# Shaping a nanobody against an FCP1 homology domain

The target is an FCP1 homology domain-containing protein from Flavobacteriaceae.

Target sequence: MLILLDIDGVMVPAASWKRPEFENDGFPRFSRRAVFSLQKIISETGADILLTTSHKSSYSISEWKKIFSARGFQNLNIKRLNKNINNLNRREEIMKWVNKGNENSFVIIDDDKTLNNLPYNIKSKLVQPSATVGLNDELADSAIKILKSSERIAS

Starting nanobody, numbered sequentially along the chain: QVQLQESGGGLVQPGGSLRLSCAASGSSFSIVNTGWYRQDPGKGRELVALISPRGFTMYAGSVKGRFTISRDNAKNTVYLEMSSLKPEDTAVYYCNAQVRRGSGKLQDFWGQGTQVTVSS

Here is the predicted structure of the unmutated complex.
């Protein structure tokens, strides 16, 4: 099971009037609601993280593990999409990954509007937060349902 | 102390473009983030865009896709490229730098502001 996880507008909501708080490591604090929501998904599914964020290549996997650990996510298995050298939009990056056929059970948690144009069978795996709100408990429940439904189907 | 020098504001027609610059100077500081904020008369400042030293960026929804924040580490300067400008983008634009002092306490420094006016 794999969570295709964005950070901007998901873990770090974009309040239009307020800068996010930064932690001592120089990365933004995750919203408390988003932390609880993501912890719930991981706890109920055992899913690993695949980072899709535009920042994915700015940090090593070891650095990403430290960033998440400092925000309440110990011992995560973290992967990331390949560096976006061809300036693909988010939909194109995700479809490139899907077309390699590496995982049957996944959920996409991402606010990006290009994802509205995903093919139906992939769009049905999308949990799309409002960028100003981020990941919440209702969306966490949807993500858990998607992950568990895909696992049963993929038998 | 950190000093911020803003430039690049002005009058532009709708659909036009501007580039704002924010040059940071001073000693004994570690910048955590740099951002652009804007203020309409009688309102508070709102975040437009920010960038961190490692390249984390964030945009207000109203400017996403039209504005681009960038940094030139060699010049210690942050830029806001504004395109497809609309009358509602009219405001005073302020540069802010949030810095860490040796105790870990964060402190804000503000520029003087630069007027951007989008009018036909």
């Amino acid at each position: 099971m794999l969570i295709l996880l964005d950070i901007d507008g998901v873990m770090v909501p974009a309040a239009s009037w307020k800068r996010p708080e930064f932690e001592n490591d120089g990365f933004p604090r995750f919203s408390r609601r988003a932390v609880f929501s993501l912890q719930k998904i991981i706890s109920e599914t055992g899913a690993d993280i695949l980072l899709t964020t535009s920042h994915k290549s700015s940090y090593s996997i070891s650095e990403w593990k430290k960033i998440f650990s400092a925000r309440g996510f110990q011992n995560l298995n973290i992967k990331r999409l390949n560096k976006n050298i061809n300036n693909l939009n988010r939909r194109e990056e995700i479809m490139k990954w899907v077309n390699k056929g590496n995982e049957n059970s996944f959920v996409i948690i991402d606010d990006d509007k290009t994802l509205n144009n995903l093919p139906y069978n992939i769009k049905s795996k999308l949990v799309q937060p409002s960028a100003t709100v981020g990941l919440n408990d209702e969306l966490a429940d949807s993500a858990i349902k998607i992950l568990k439904s895909s696992e049963r189907i993929a038998s | 102390q950190v000093q911020l020098q803003e430039s690049g504001g002005g009058l532009v027609q709708p659909g036009g473009s501007l580039r704002l610059s924010c040059a940071a100077s001073g000693s004994s500081f570690s910048i955590v983030n740099t951002g652009w904020y804007r203020q309409d008369p009688g309102k508070g400042r709102e975040l437009v865009a920010l960038i961190s030293p490692r390249g984390f960026t964030m945009y207000a929804g109203s400017v996403k896709g039209r504005f681009t924040i960038s940094r030139d580490n060699a010049k210690n300067t942050v830029y806001l490229e504004m395109s497809s400008l609309k009358p509602e983008d009219t405001a005073v634009y302020y540069c802010n730098a949030q810095v860490r002092r040796g105790s870990g306490k964060l402190q804000d420094f503000w520029g003087q502001g630069t007027q951007v006016t989008v009018s036909s």

All structures and binding outcomes here are computed predictions, and none has been measured.

## The CDR2 and CDR3 contacts

Q: The starting nanobody is our first template. Its Met58 rests against target Ala14 and Pro20, Arg100 grazes target Glu23 and Asn24, and Asp108 forms a salt bridge with target Arg19. What happens with tyrosine in place of Met58, asparagine in place of Arg100 and tryptophan in place of Asp108?

A: Predicted binding is much weaker, and no reliable bound arrangement emerges. Losing the salt bridge or adding bulky rings could be responsible, but the effects cannot be separated.

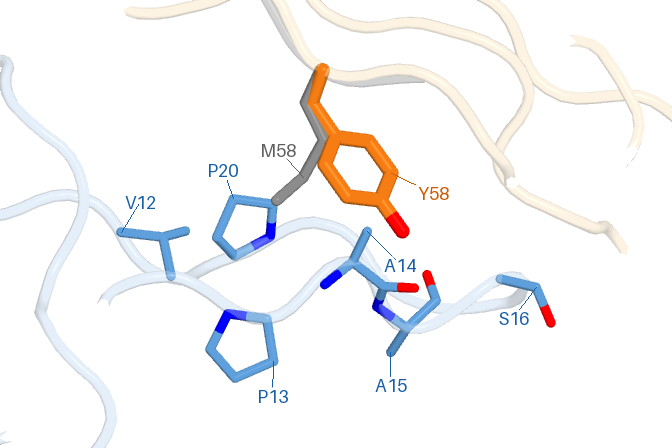
Tyrosine (orange) in place of binder Met58 (gray), overlaid on the template's pose near target Ala14, Ala15, Ser16 and Pro20 (blue). Here and below, any dashes link polar atoms that lie close in one sampled model; a bond that most other predictions lack is treated as absent in the text.

Q: Binder Asn33 in CDR1 lies against target Phe22, while Arg54 in CDR2 contacts target Tyr59 and pairs with target Glu63. How does the design fare with valine in place of Asn33 and leucine in place of Arg54?

A: Predicted affinity rises sharply, and this variant becomes the template. Val33 still meets target Phe22. Leu54 gives up the salt bridge, settles against target Gly26, Phe27 and Tyr59, and makes a backbone hydrogen bond to that tyrosine. Binder Ser52 now touches target Phe22 and hydrogen-bonds to the target's Gly26 backbone. Nonpolar side chains probably suit this aromatic surface, though neither mutation can be credited alone.

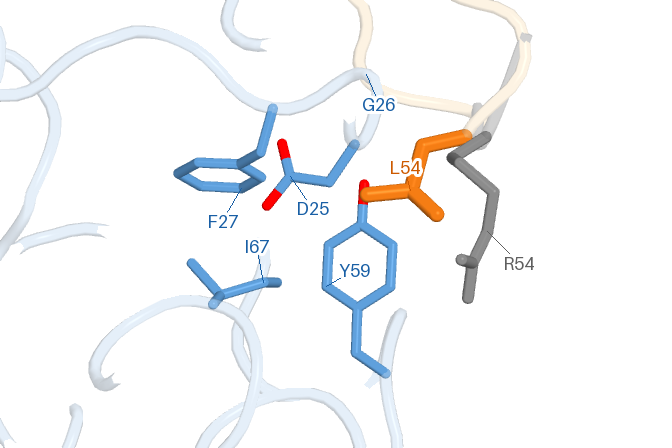
Leucine in place of binder Arg54, with the old binder overlaid on the new pose, near target Gly26, Phe27 and Tyr59.

Q: In CDR3, binder Asn96 hydrogen-bonds to target Arg19. What does glycine in place of Asn96 do?

A: It is expected to hurt badly, and the complex cannot be modelled with confidence. Glycine has no side chain to accept that bond and also makes the backbone more flexible, so either effect may contribute.

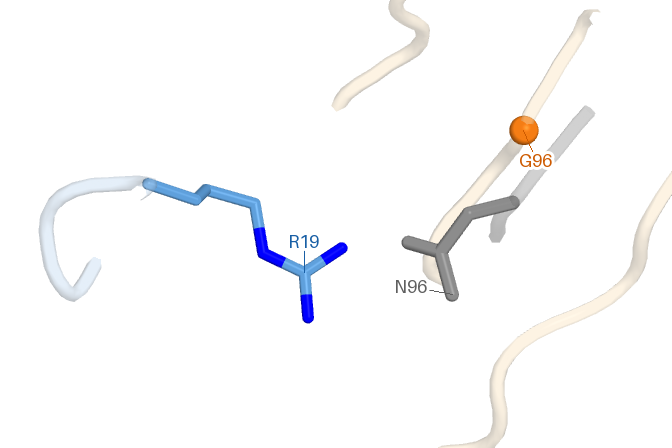
Glycine in place of binder Asn96, beside target Arg19.

Q: In this template, binder Met58 leans on target Pro20. What would you expect from isoleucine in place of Met58?

A: Predicted affinity falls steeply, leaving the binder's position uncertain. Both residues are hydrophobic, so shape is the likelier explanation: methionine is slender and flexible, whereas isoleucine branches next to the backbone.

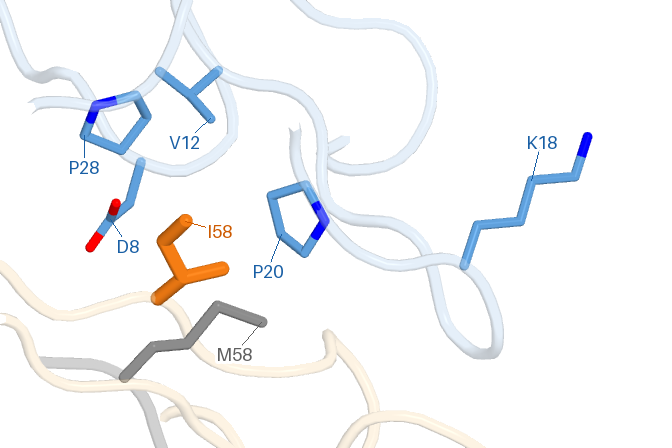
Isoleucine in place of binder Met58, near target Lys18, Pro20 and Pro28.

## The surface around target Phe22 and Tyr59

Q: Binder Val33 touches target Phe22, and Gly55 just reaches target Tyr59. Binder Phe56 sits among target Phe22, Phe27, Pro28 and His55, with a backbone hydrogen bond to target Tyr59. What follows from aspartate in place of Val33, leucine in place of Gly55 and leucine in place of Phe56?

A: Predicted binding is greatly reduced, with no dependable structure to inspect. A charge against an aromatic face, the loss of glycine's backbone freedom and the missing ring are all plausible causes.

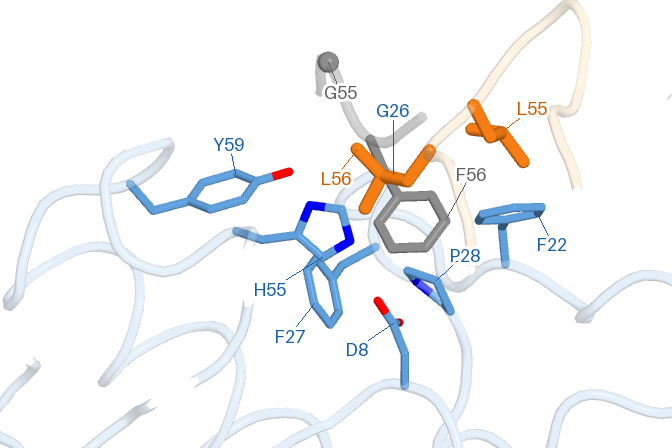
Leucines in place of binder Phe56 and Gly55, near target Phe22, Phe27, His55 and Tyr59.

Q: Start again from those contacts, with binder Val33 on target Phe22, Gly55 by target Tyr59 and Phe56 among the target's rings. What about histidine in place of Val33, glutamine in place of Gly55 and tyrosine in place of Phe56?

A: Predicted binding is weaker. His33 contacts target Arg19 and Phe22, Gln55 only brushes target Tyr59, and Tyr56 keeps the ring's contacts while adding a hydrogen bond to target Asp8. Target Arg19 gains a hydrogen bond with binder Tyr37 but loses contact with binder Gln98. That rearrangement may be costly, though the contacts do not clearly explain the decline.

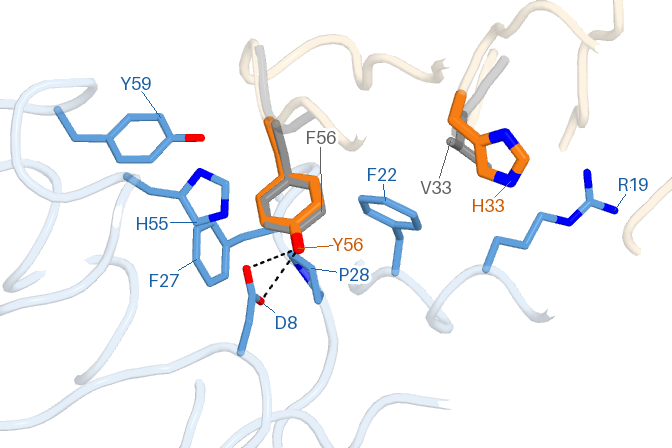
Tyrosine in place of binder Phe56 and histidine in place of Val33, near target Asp8, Arg19 and Phe22.

Q: Binder Phe56 nestles against target Phe22, Phe27, Pro28 and His55. What if the only mutation is leucine in place of Phe56?

A: The result is a large drop in predicted affinity, and no convincing complex forms in the model. Hydrophobicity alone seems insufficient here. The site probably needs the reach and flat face of an aromatic ring.

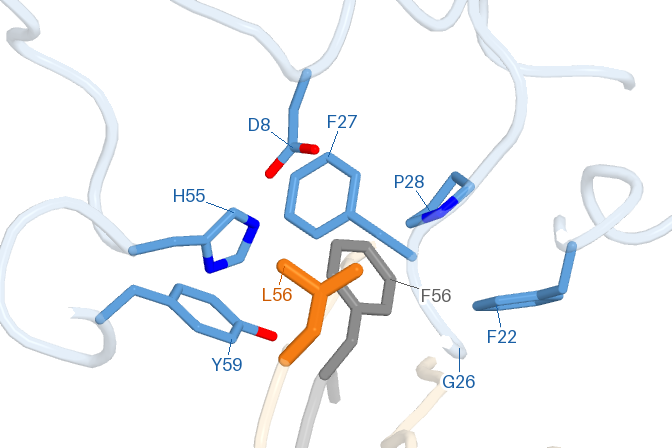
Leucine in place of binder Phe56, among target Phe22, Phe27, Pro28 and His55.

Q: Binder Leu50 lies along target Arg19, Phe56 occupies the same ring-lined site, and Arg100 hydrogen-bonds to target Asn24. How do tryptophan in place of Leu50, methionine in place of Phe56 and methionine in place of Arg100 perform?

A: Together they are expected to reduce affinity severely, and their contacts cannot be assigned. Removing the ring at binder position 56 may be enough, although tryptophan could also crowd target Arg19.

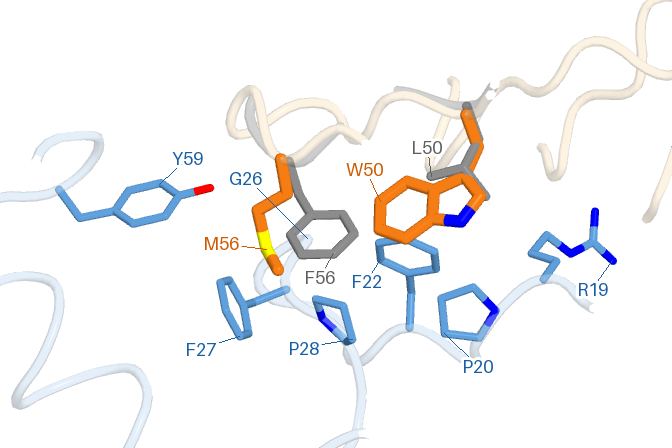
Methionine in place of binder Phe56 and tryptophan in place of Leu50, overlaid on the template's pose near target Arg19, Phe22 and Phe27.

Q: Binder Val33 meets target Phe22, Leu54 covers target Gly26, Phe27 and Tyr59, and Arg100 bonds to target Asn24. Where do tyrosine in place of Val33, valine in place of Leu54 and asparagine in place of Arg100 take us?

A: They give far weaker predicted binding, without a trustworthy placement of the nanobody. Tyrosine may be too large for its position, or the shorter valine and asparagine may fall short of their partners.

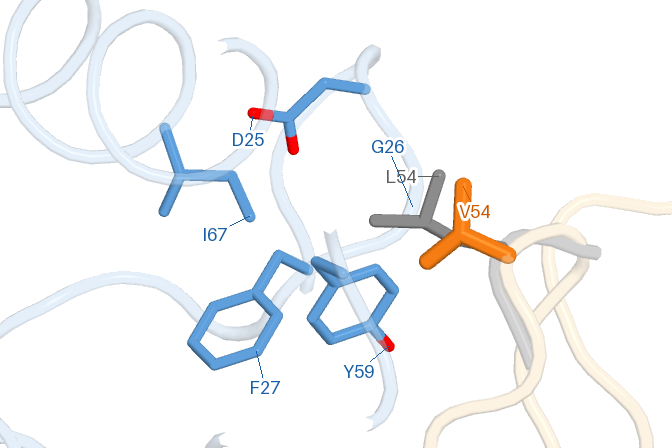
Valine in place of binder Leu54, overlaid on the template's pose near target Gly26, Phe27 and Tyr59.

## The target loop from Arg19 to Pro28

Q: Binder Gln98 rests against target Arg19. What is the effect of lysine in place of Gln98?

A: Predicted affinity plunges, and the binding geometry becomes uncertain. A likely reason is repulsion, since a neutral amide gives way to a positive charge beside the target's arginine.

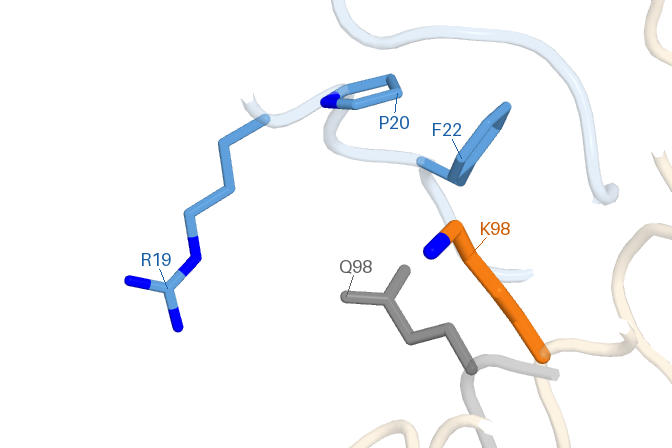
Lysine in place of binder Gln98, near target Arg19, Pro20 and Phe22.

Q: Binder Val33 and Phe56 both touch target Phe22, and Phe56 also meets target Phe27, Pro28 and His55. What comes of threonine in place of Val33 with leucine in place of Phe56?

A: Predicted binding is strongly reduced, and the model offers no firm interface. Leucine did comparable damage alone, so we learn only that threonine fails to rescue it.

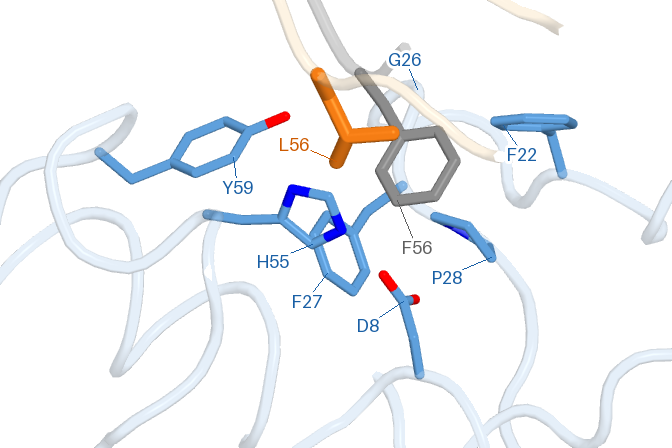
Leucine in place of binder Phe56, with target Phe22, Phe27, Pro28 and Tyr59 nearby.

Q: Binder Ser52 contacts target Phe22 and hydrogen-bonds to the backbone of target Gly26. How does threonine in place of Ser52 compare?

A: Predicted affinity falls. Thr52 still touches target Phe22, but the hydrogen bond disappears. Binder Val32 also loses target Phe22, and binder Leu54 loses target Gly26 and Phe27. The extra methyl group appears to disturb a close fit against the loop.

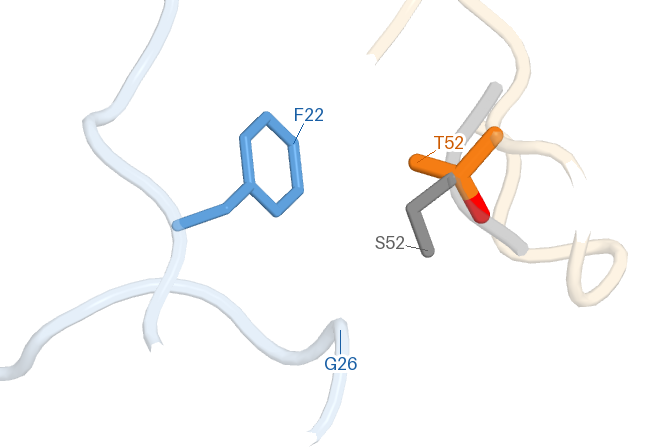
Threonine in place of binder Ser52, beside target Phe22 and Gly26.

Q: Binder Met58 contacts target Pro20, Arg100 bonds to target Asn24, and Asp108 pairs with target Arg19. What do you expect from tyrosine in place of Met58, tyrosine in place of Arg100 and asparagine in place of Asp108?

A: This combination is expected to hurt greatly, and it yields no credible bound structure. Asparagine keeps roughly the shape of aspartate but lacks the charge for a salt bridge. As in the first variant, however, the mutations at binder positions 58 and 100 could also be responsible.

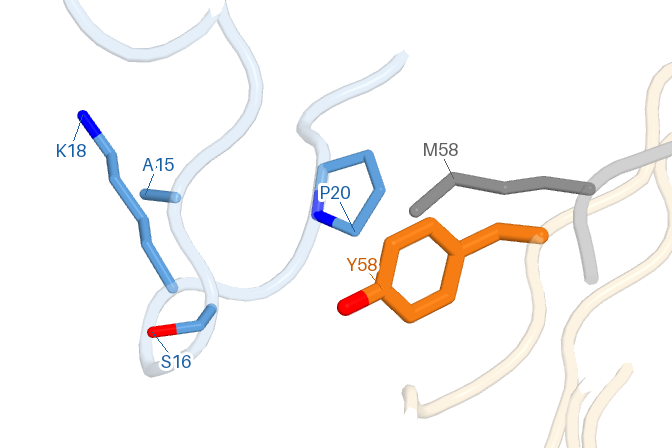
Tyrosine in place of binder Met58, near target Ala15, Ser16, Lys18 and Pro20.

## Target Phe22 and its neighbours

Q: The template still has Phe56 surrounded by target Phe22, Phe27, Pro28 and His55. What does tyrosine in place of Phe56 do by itself?

A: Predicted binding is improved, and Tyr56 joins the template. The ring contacts and the backbone bond to target Tyr59 persist, while Tyr56 now touches and hydrogen-bonds to target Asp8. Its hydroxyl probably supplies the gain by finding a carboxylate partner. The earlier loss in a variant containing Tyr56 therefore points to His33, Gln55 or the combination.

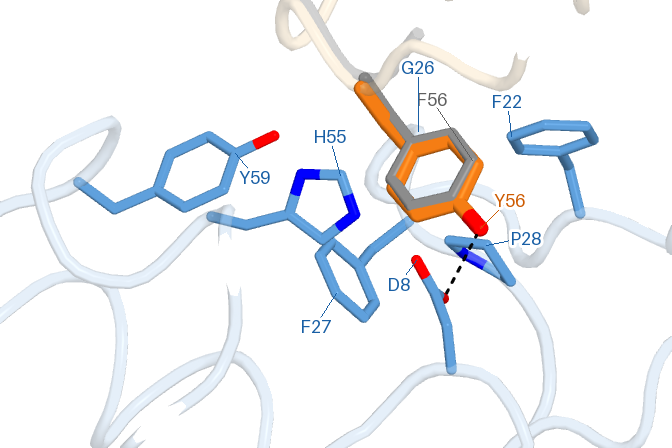
Tyrosine in place of binder Phe56, near target Asp8, Phe22, Phe27 and His55.

Q: Binder Val33 sits on target Phe22, and Leu50 now spans target Arg19 and Phe22. What happens with methionine in place of Val33 and asparagine in place of Leu50?

A: Predicted binding becomes much weaker, with no settled orientation on the target. Methionine may be too long for the space, or polar asparagine may be a poor substitute for leucine's nonpolar surface.

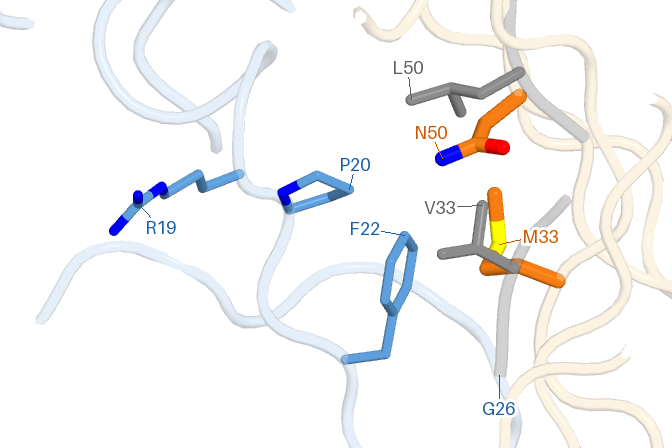
Methionine in place of binder Val33 and asparagine in place of Leu50, near target Arg19 and Phe22.

Q: Binder Pro53 and Leu106 have no consistent target contact, while Arg100 hydrogen-bonds to target Asn24. How about serine in place of Pro53, lysine in place of Arg100 and arginine in place of Leu106?

A: Predicted affinity rises, and all three mutations enter the template. Arg106 hydrogen-bonds to target Asn24 and the backbone of target Phe22. Lys100 only skims target Asn24, and Ser53 lightly touches target Asp25 and Gly26. Binder Leu54 also gains contact with target Asp25 and Ile67. The benefit could come from arginine's bonds, a closer CDR2 fit or both.

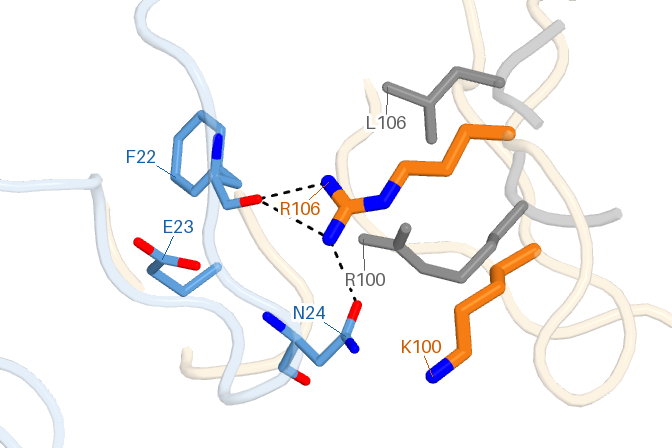
Arginine in place of binder Leu106 and lysine in place of Arg100, near target Phe22, Glu23 and Asn24.

Q: With binder Arg106 bonded to target Asn24 and the target's Phe22 backbone, what does leucine in place of Arg106 do when Ser53 and Lys100 stay?

A: Predicted binding is reduced, so the template keeps arginine. Leu106 scarcely reaches those target residues, and binder Leu47 loses target Trp17. Binder Ser52 and Lys100 settle against target Gly26 and Asn24 respectively, and binder Gln98 hydrogen-bonds to target Arg19, but these gains do not compensate. This single reversal shows that Arg106 contributes in the model, probably through its hydrogen bonds.

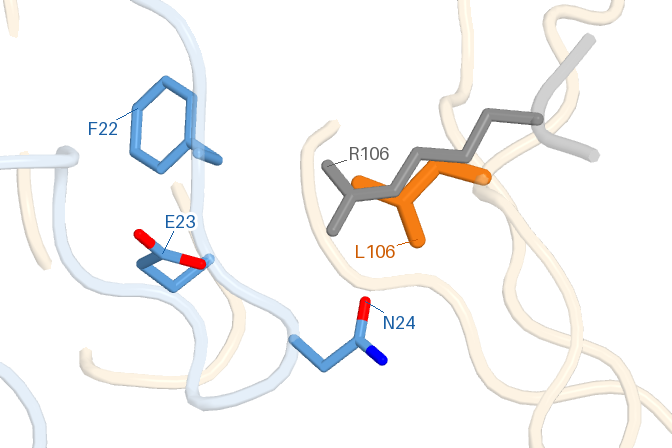
Leucine in place of binder Arg106, near target Phe22, Glu23 and Asn24.

## The whole interface

The best design has valine in place of Asn33, serine in place of Pro53, leucine in place of Arg54, tyrosine in place of Phe56, lysine in place of Arg100 and arginine in place of Leu106. Its predicted binding is far stronger than the starting nanobody's, and its interface is modelled with confidence.

Final sequence: QVQLQESGGGLVQPGGSLRLSCAASGSSFSIVVTGWYRQDPGKGRELVALISSLGYTMYAGSVKGRFTISRDNAKNTVYLEMSSLKPEDTAVYYCNAQVKRGSGKRQDFWGQGTQVTVSS

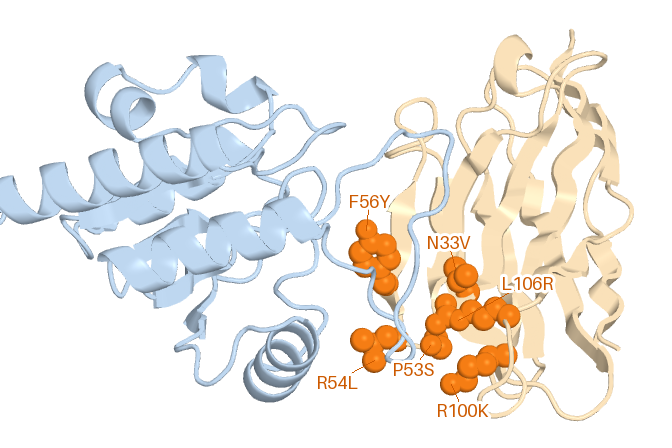
The final complex, with the target pale blue, the binder pale orange and side chains that differ from the start as orange spheres.

The predictions favor a binder that fits closely over the target's aromatic residues and offers hydrogen bonds at their edges. Binder position 56 prefers an aromatic ring, best of all tyrosine, which reaches target Asp8. Nonpolar Val33 and Leu54 are favored as a pair against target Phe22, Phe27 and Tyr59. Small Ser52 suits the target's Gly26 backbone, flexible Met58 suits target Pro20, and long Arg106 reaches target Asn24 and the Phe22 backbone.

Around target Arg19, the predictions favor keeping the binder's neutral amides, Asn96 and Gln98. Nonpolar Leu50 and acidic Asp108 also look worth retaining, though neither is changed alone. The mutations to avoid are those that put a positive charge beside target Arg19, strip the side chain from binder position 96, remove the ring at 56, or add a branch next to the backbone at 52 or 58.